Recognition of an actinomycete plastocyanin by an antibody Fv

The target was a plastocyanin from Actinomycetes, a member of a family of small copper-binding electron carriers. Its site combined short stretches of strand with neighboring loops, offering nonpolar side chains, backbone groups and acidic residues.

Target sequence: MSTLRLSVSLTLAAALLTGCGGGDDAGTDPAGGSDSDVVITIVDFDYDIAGPVEPGSEVTVVNQDEVGHTVTSDEEGLFDVTVAPGQEVSFTAPDEAGEYPFFCIPHPDMVATLVVE

Starting Fv: VH: EVQLVESGGGLVQPGGSLRLSCVASGLTSDDYVMSWVRQAPGKGLEWVSAIFGDDAFIYYSDSVKGRFTISRDSSMNTLYLQMDSLRVEDTAVYFCARKLDYSYSDSASRSPAFAYWGQGTLVTVSS VL: QSVVTQPPSVSAAPGQKVTISCSGGSFGKRLKFVSWYQQLPGTAPKLLIYDNNKRPSGIPDRFSGSKSGTSATLDITGLQTGDEADYYCGTRDSSTGGYVFGGGTKLTVL

Predicted complex (target, then binder):
């Protein structure tokens, strides 16, 4: 009389064989020039923003600090990305022109504004 | 309401180890910065360490880096401080503290201030 | 070396005003968001002021904060004997990504 509860949750990982090695080399999407395309640079616990972005455009963030940071919109749900030390990530700018304040969650006094025009 | 209760303090010899715990209640997520702050007898406050999220961001003061390890068990709302290679100068009351809750729409709530404090647990490092 | 300086003590009679300073010297722009804490004898610290000049709910308006350049001040008016405590300023420490407290000021109410 043993009640067996097999947590089968792990077998889900095996289903991930699909798509591995798919033809993802089709991308010319890495528009290249990552440094020249960077919109937000994080350095010395501060945001340096290259300039306004177009609605719906891709916003590239580079973290030059040795600790992690976030780019988190004041309005919940607009954008929120984590950028590990030395890493680069991207997010989609809001679809409407305007000024969008943002901050770093673990360093909430790190603040800036993304201008969409 | 947020409440913080520290435990695990005690008397330990130099070179020894001790693990502090801080049980938090009134918390609903891991989206907050938790810290350890200490105060030697008759001295001022000294920030020790902080953690945010699922251990993605961990910070130490220079005085404890390499000897102390902060960690968190979110399933039990418990913050830990593992203290190794203890020295006499680590003798202090250790407070668990939490930064002011940040708000997405209220920048005044983003001050890096510690709004919530436990009552502390005493660590004495003595031969 | 991140040092935040406070006078070690101040004193005044009941009903008077005191001013406690907090200065960061090399922290000019890092003193953007100064906080103040009261620690009554034998108790945990309590937040008095955040974001330079804002009071949490329950803090009377005779406690006020301000910031100018690389220094900040806490003013306490209408001093009461119950205000006798240690007072600390605090701000983010960019060298560690953490926090730094001033050395503390003991207020004696005569």

All structures, and all gains or losses in binding, were computational estimates rather than measurements. Numbering runs sequentially along each chain. Antibody residues are marked HC (heavy chain) or LC (light chain), and unmarked residues belong to the target.

Trial 1 made HC D31Y, HC I58T and LC R92I in the starting design. HC Asp31 had grazed Ile105, HC Ile58 had no stable contact, and LC Arg92 had lain against Phe45 and His107, salt-bridged to Asp109. The complex was predicted to form more readily, and the variant became the running best. In a shifted pose, HC Tyr31 packed on Ile105 and hydrogen-bonded to Asp80, HC Thr58 brushed Val67, and LC Ile92 touched Asp109. New hydrogen bonds, including HC Asp55 to Thr82 and LC Ser94 to Asp109, may have outweighed the lost salt bridge.

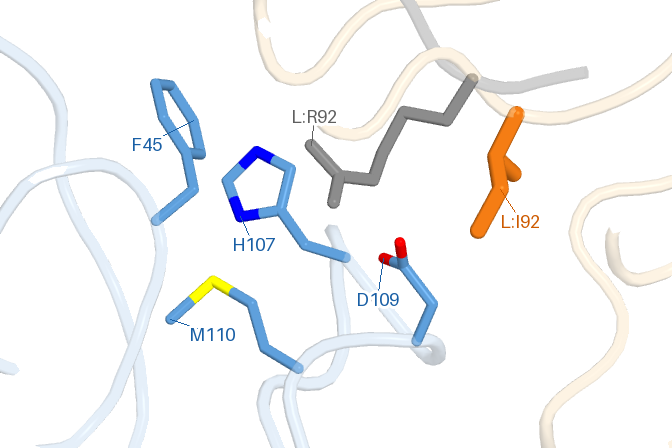
LC R92I near Phe45, His107 and Asp109, with the old side chain gray, the new one orange and target residues blue. Each close-up shows one of several predicted models, with close polar atoms joined by dashes; the text follows the consensus of the predictions, so the two can differ.

Trial 2 combined HC D55E, T58E and Y102K. HC Asp55 had bonded to Thr82 and HC Thr58 had brushed Val67, while HC Tyr102, in CDR-H3, had packed against Phe103 and Ile105. Versus the running best, this was probably the weaker binder. None of the new residues held a contact. Flexible, charged side chains seemed poor replacements for a short hydrogen-bonding group and an aromatic ring.

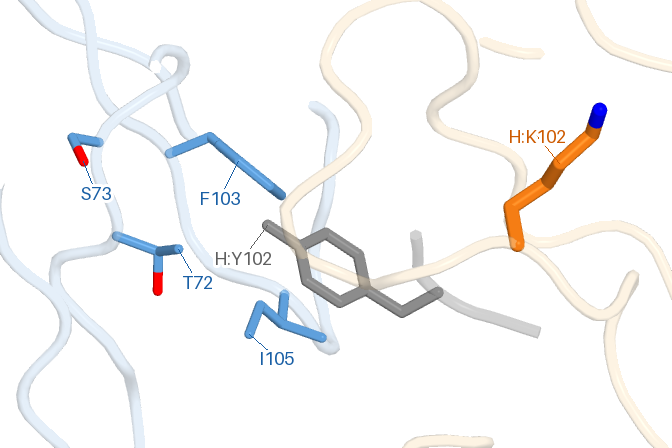
HC Y102K near Phe103 and Ile105.

Trial 3 introduced HC D101N, HC R110S and LC S94G. HC Asp101 had made no lasting contact, HC Arg110 had paired with Asp74 and rested on Phe103, and LC Ser94 had bonded to Asp109. The substitutions severely compromised predicted affinity. No reliable pose emerged, perhaps because serine and glycine lacked the reach to engage those acidic residues.

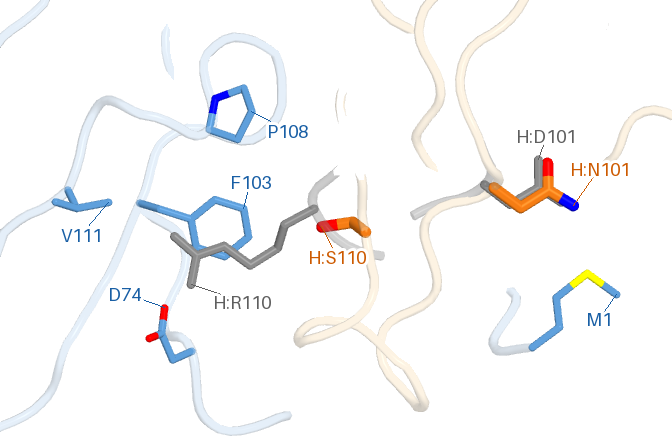
HC R110S and D101N laid onto the earlier pose, with Asp74, Phe103 and Pro108.

Trial 4 made HC F57E alone, replacing a CDR-H2 ring that had covered Gly68, Thr82, Val83 and Ala84. The complex was expected to form far less readily, and its arrangement became uncertain. This uncharged patch probably rewarded a broad nonpolar face and offered a carboxylate little compensation for shedding water.

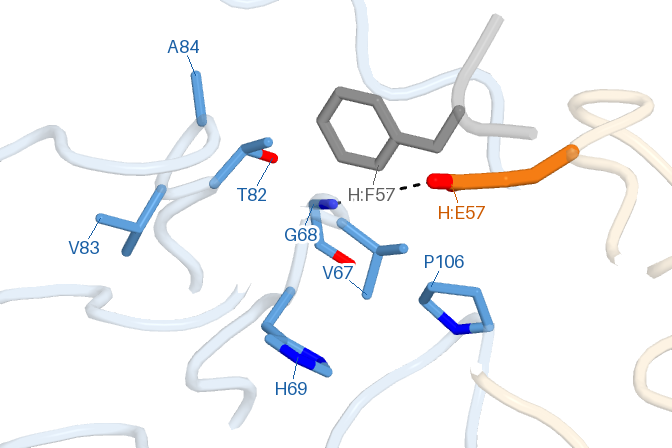
HC F57E near Gly68, Thr82, Val83 and Ala84.

Trial 5 brought together HC R110D, LC F33V and LC S94A. The old residues had respectively engaged Asp74 and Phe103, packed on Pro108 and Asp109, and hydrogen-bonded to Asp109. The variant was predicted to bind more weakly than the running best. It could not be placed with confidence, but like charges near Asp74, a smaller nonpolar group and a missing hydroxyl were all plausible costs.

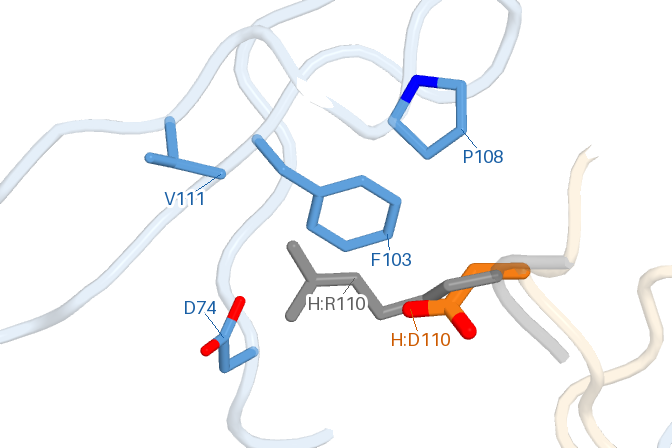
HC R110D laid onto the earlier pose, near Asp74 and Phe103.

Trial 6 made HC Y59K, LC K32R and LC S94P. HC Tyr59 had nestled against Val67, Pro106 and His107 while hydrogen-bonding to the Gly68 backbone. LC Lys32 and LC Ser94 had both bonded to Asp109. Modelled affinity fell sharply, and the pose was unresolved. Lysine could hardly reproduce the tyrosine's flat face, although proline might also have distorted CDR-L3.

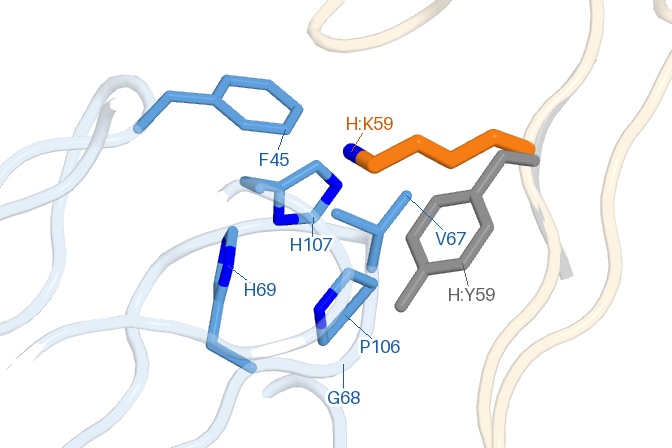
HC Y59K laid onto the earlier pose, near Val67, Gly68, Pro106 and His107.

Trial 7 combined HC F57Y, S103D and P112Q. HC Phe57 had covered the patch around Val83, HC Ser103 had no regular partner, and HC Pro112 had rested on Pro108. The complex was computed to form less readily. No dependable pose remained to explain why, though each substitution added polarity or charge, in two cases at a packing contact.

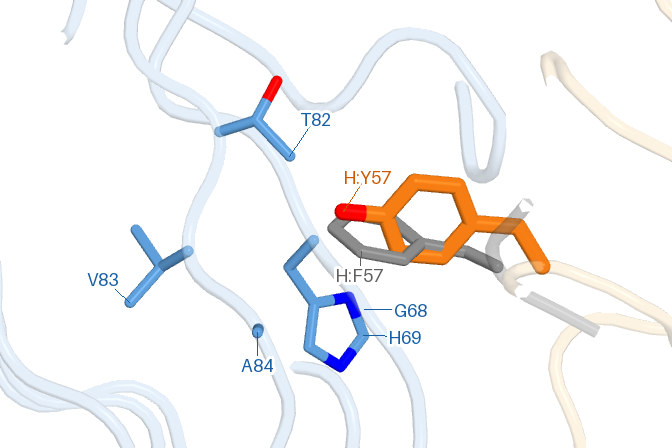
HC F57Y near Gly68, Thr82, Val83 and Ala84.

Trial 8 introduced HC F52M, Y102M and P112L. HC Phe52 had packed on Thr70, Ile105 and Pro106, HC Tyr102 on Phe103 and Ile105, and HC Pro112 on Pro108. Against the running best, this was probably a much weaker binder, and its position was uncertain. All the replacements were hydrophobic, suggesting that ring shape or rigidity mattered at one or more of these positions.

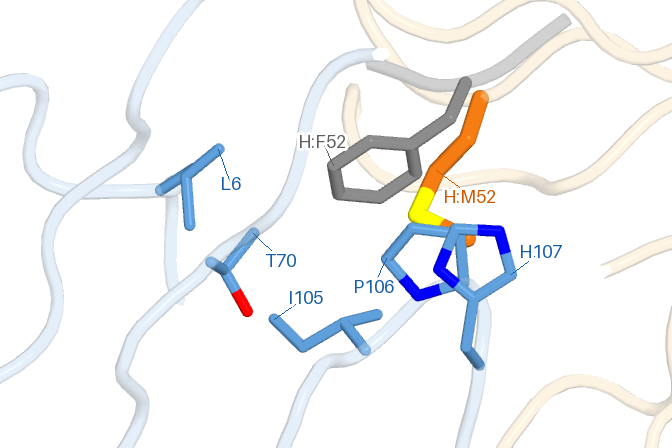
HC F52M laid onto the earlier pose, near Thr70, Ile105 and Pro106.

Trial 9 made HC Y31I, LC K32N and LC I92K. HC Tyr31 had engaged Asp80 and Ile105, LC Lys32 had formed a salt bridge with Asp109, and LC Ile92 had touched that same residue. The substitutions lowered predicted affinity. LC Lys92 took over the salt bridge as LC Asn32 lost contact, and HC Ile31 kept only the Ile105 packing. The relocated charge apparently could not offset lost hydrogen bonds to Asp80, Thr82 and Asp109.

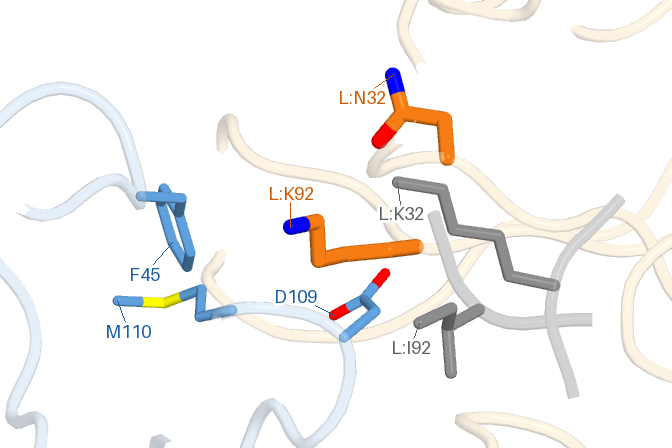
LC I92K and K32N near Phe45 and Asp109.

Trial 10 made HC F52Y, adding a hydroxyl to the ring that had met Thr70, Ile105 and Pro106. The complex was expected to form less readily. The tyrosine retained only Pro106, and in the shifted pose HC Asp55 released Thr82 while HC Phe57 left Val83 and Ala84. The hydroxyl seemingly could not be accommodated without unseating much of CDR-H2.

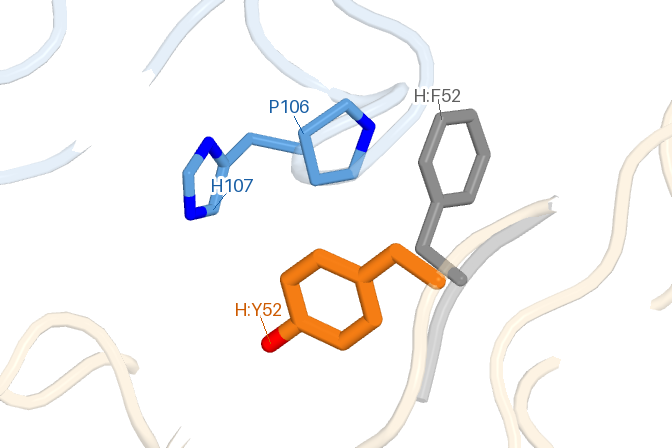
HC F52Y near Pro106 and His107, with the old binder laid onto the new pose.

Trial 11 made LC G97H in CDR-L3, where the glycine backbone had hydrogen-bonded to His107. The variant was predicted to be the stronger binder and became the running best. The histidine packed against Phe45, supplying a ring where there had been no side chain. That contact likely outweighed the loss of the LC Ser94 bond to Asp109 as the pose adjusted.

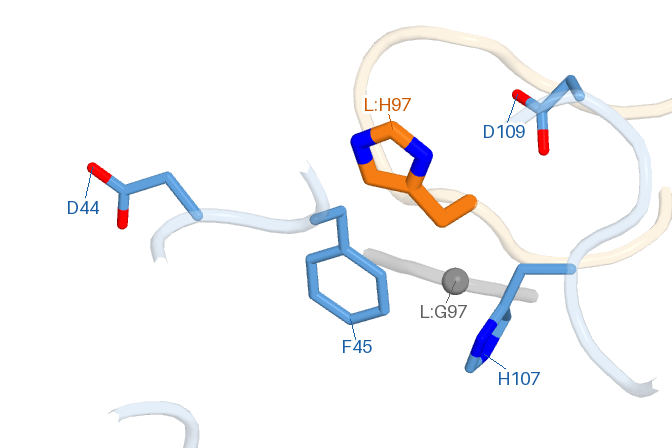
LC G97H near Phe45, His107 and Asp109.

Trial 12 combined HC V33F, LC S95I and LC Y99R. HC Val33 had only skimmed Pro106, and neither LC residue had a persistent contact. The substitutions boosted predicted affinity and were carried forward. HC Phe33 packed on Pro106 and LC Arg99 hydrogen-bonded to its backbone, while LC Ile95 stayed unengaged. A closer grip on this proline may have compensated for the loss of the salt bridge between HC Arg110 and Asp74.

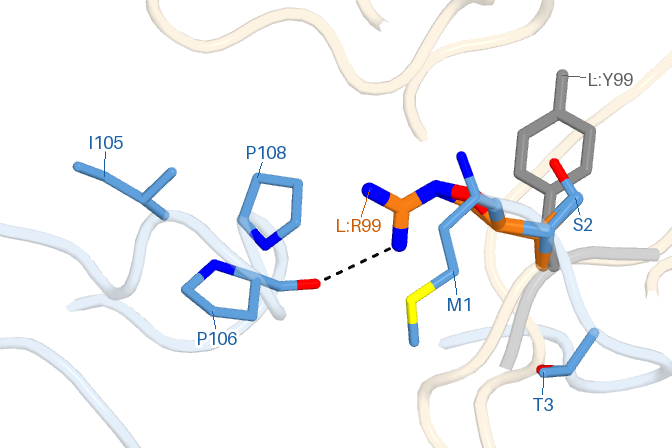
LC Y99R near Ile105, Pro106 and Pro108, with the old binder laid onto the new pose.

Trial 13 made HC Y59T and LC D93W. HC Tyr59 had still engaged Val67, Gly68, Pro106 and His107, whereas LC Asp93 had lightly touched Asp109. The complex was computed to form far less readily. The Fv adopted a different pose, with neither new residue in steady contact. Threonine was probably too short to replace the tyrosine, though the bulky tryptophan may have contributed.

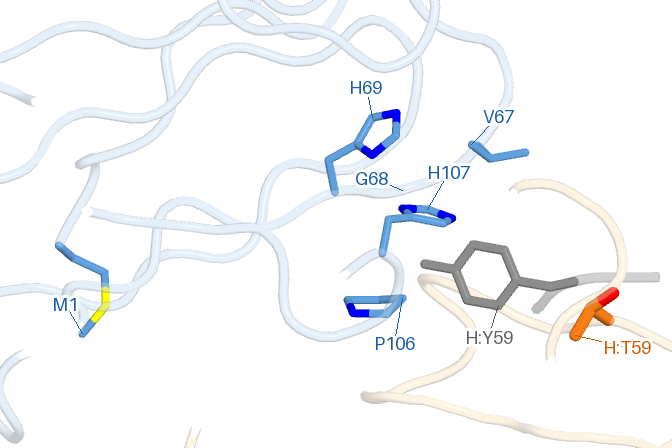
HC Y59T near Val67, Gly68, Pro106 and His107.

Trial 14 introduced LC F33W, S94T and T96S. LC Phe33 had packed on Pro108, LC Ser94 was by then unengaged, and LC Thr96 had grazed Phe45. The variant was probably a weaker binder than the running best. The tryptophan kept Pro108, LC Thr94 brushed Asp109, and LC Ser96 lost Phe45. These small differences did not clearly explain the result.

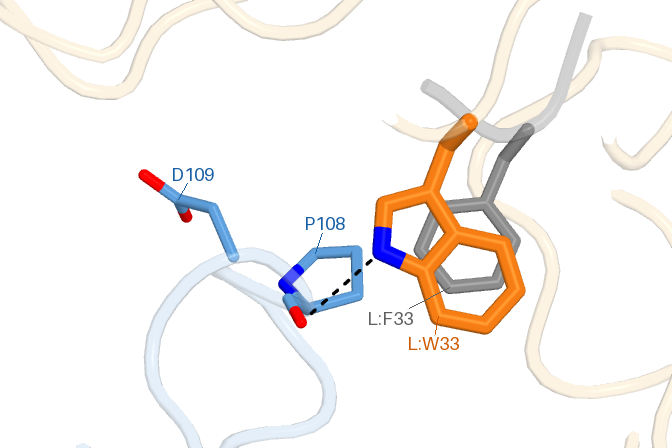
LC F33W near Pro108 and Asp109.

Trial 15 made HC A56D in CDR-H2 and HC D106G in CDR-H3, where neither old residue had held the target. The substitutions raised modelled affinity, giving a new running best. The replacements made no stable contacts either, but the pose shifted and HC Asp55 regained its hydrogen bond to Thr82. The benefit was presumably indirect, perhaps through loop conformation.

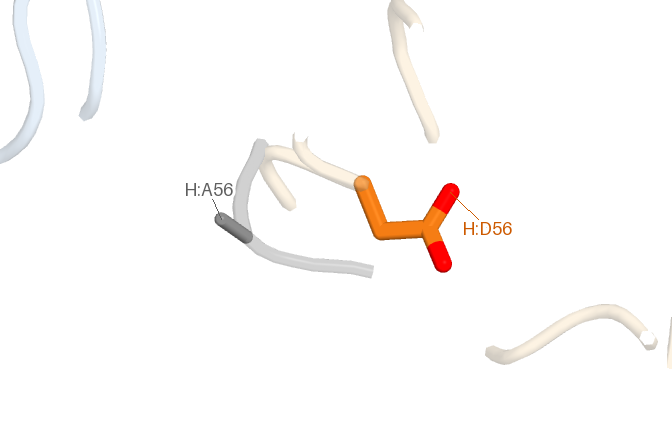
HC A56D, with no target residue close enough to be drawn.

Trial 16 combined HC Y59F, LC F33P and LC H97N. HC Tyr59 had bonded to the Gly68 backbone and LC Phe33 had rested on Pro108, while LC His97 had packed on Phe45 and His107 and bonded to Asp109. The complex was predicted to form far less readily, and no trustworthy pose was found. The missing hydroxyl and the loss of both LC aromatic rings could each have mattered.

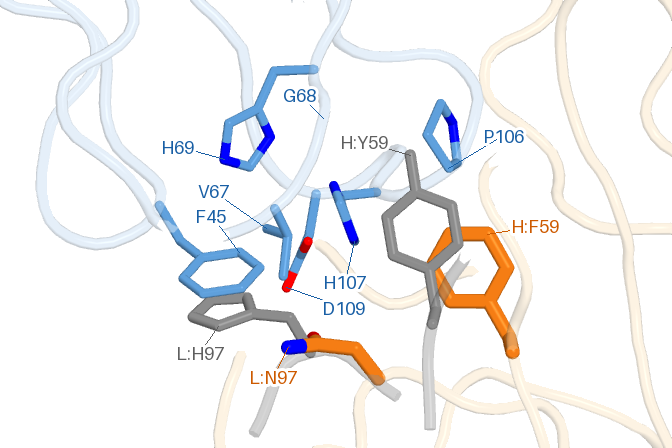
HC Y59F and LC H97N near Phe45, Gly68, His107 and Asp109.

Trial 17 made HC D55G, removing the side chain that had hydrogen-bonded to Thr82. Versus the running best, this was probably the weaker binder. Glycine made no contact, and no other change in contacts appeared, suggesting that the bond itself was useful.

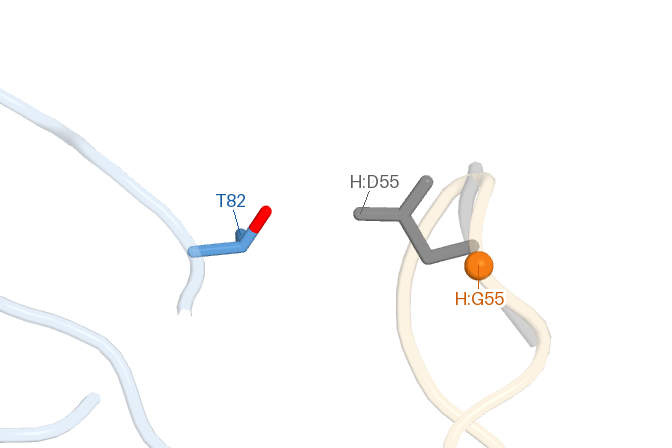
HC D55G near Thr82.

The best design was therefore that of trial 15, predicted to bind far better than the start, with a confidently modelled interface. It carried HC D31Y, V33F, A56D, I58T and D106G, and LC R92I, S95I, G97H and Y99R.

Final Fv: VH: EVQLVESGGGLVQPGGSLRLSCVASGLTSDYYFMSWVRQAPGKGLEWVSAIFGDDDFTYYSDSVKGRFTISRDSSMNTLYLQMDSLRVEDTAVYFCARKLDYSYSGSASRSPAFAYWGQGTLVTVSS VL: QSVVTQPPSVSAAPGQKVTISCSGGSFGKRLKFVSWYQQLPGTAPKLLIYDNNKRPSGIPDRFSGSKSGTSATLDITGLQTGDEADYYCGTIDSITHGRVFGGGTKLTVL

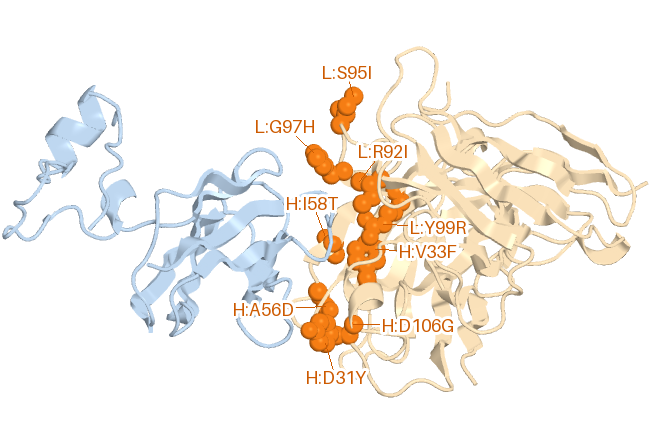
The final complex, with the target pale blue, the binder pale orange and side chains that differ from the start as orange spheres.

The predictions favored rings around the target loop from Ile105 to Asp109 and the adjoining strands. Single substitutions supported phenylalanine at HC 52 against Ile105 and Pro106, phenylalanine at HC 57 over Val83 and Ala84, aspartate at HC 55 for Thr82, and histidine at LC 97 against Phe45. Evidence from combined substitutions, which was less specific, favored tyrosine at HC 59 for Gly68 and its neighbors, HC Phe33 on Pro106, and HC Pro112, LC Phe33 and LC Ile92 on Pro108. Arginines at LC 99 and HC 110 reached the backbone of those prolines.

The predictions disfavored a hydroxyl at HC 52, a negative charge at HC 57, and variants that traded interface rings for small or flexible side chains. Salt bridges were a poor guide, since improved designs gave them up at both Asp109 and Asp74. Close packing, supported by well-placed hydrogen bonds, appeared to suit this target best.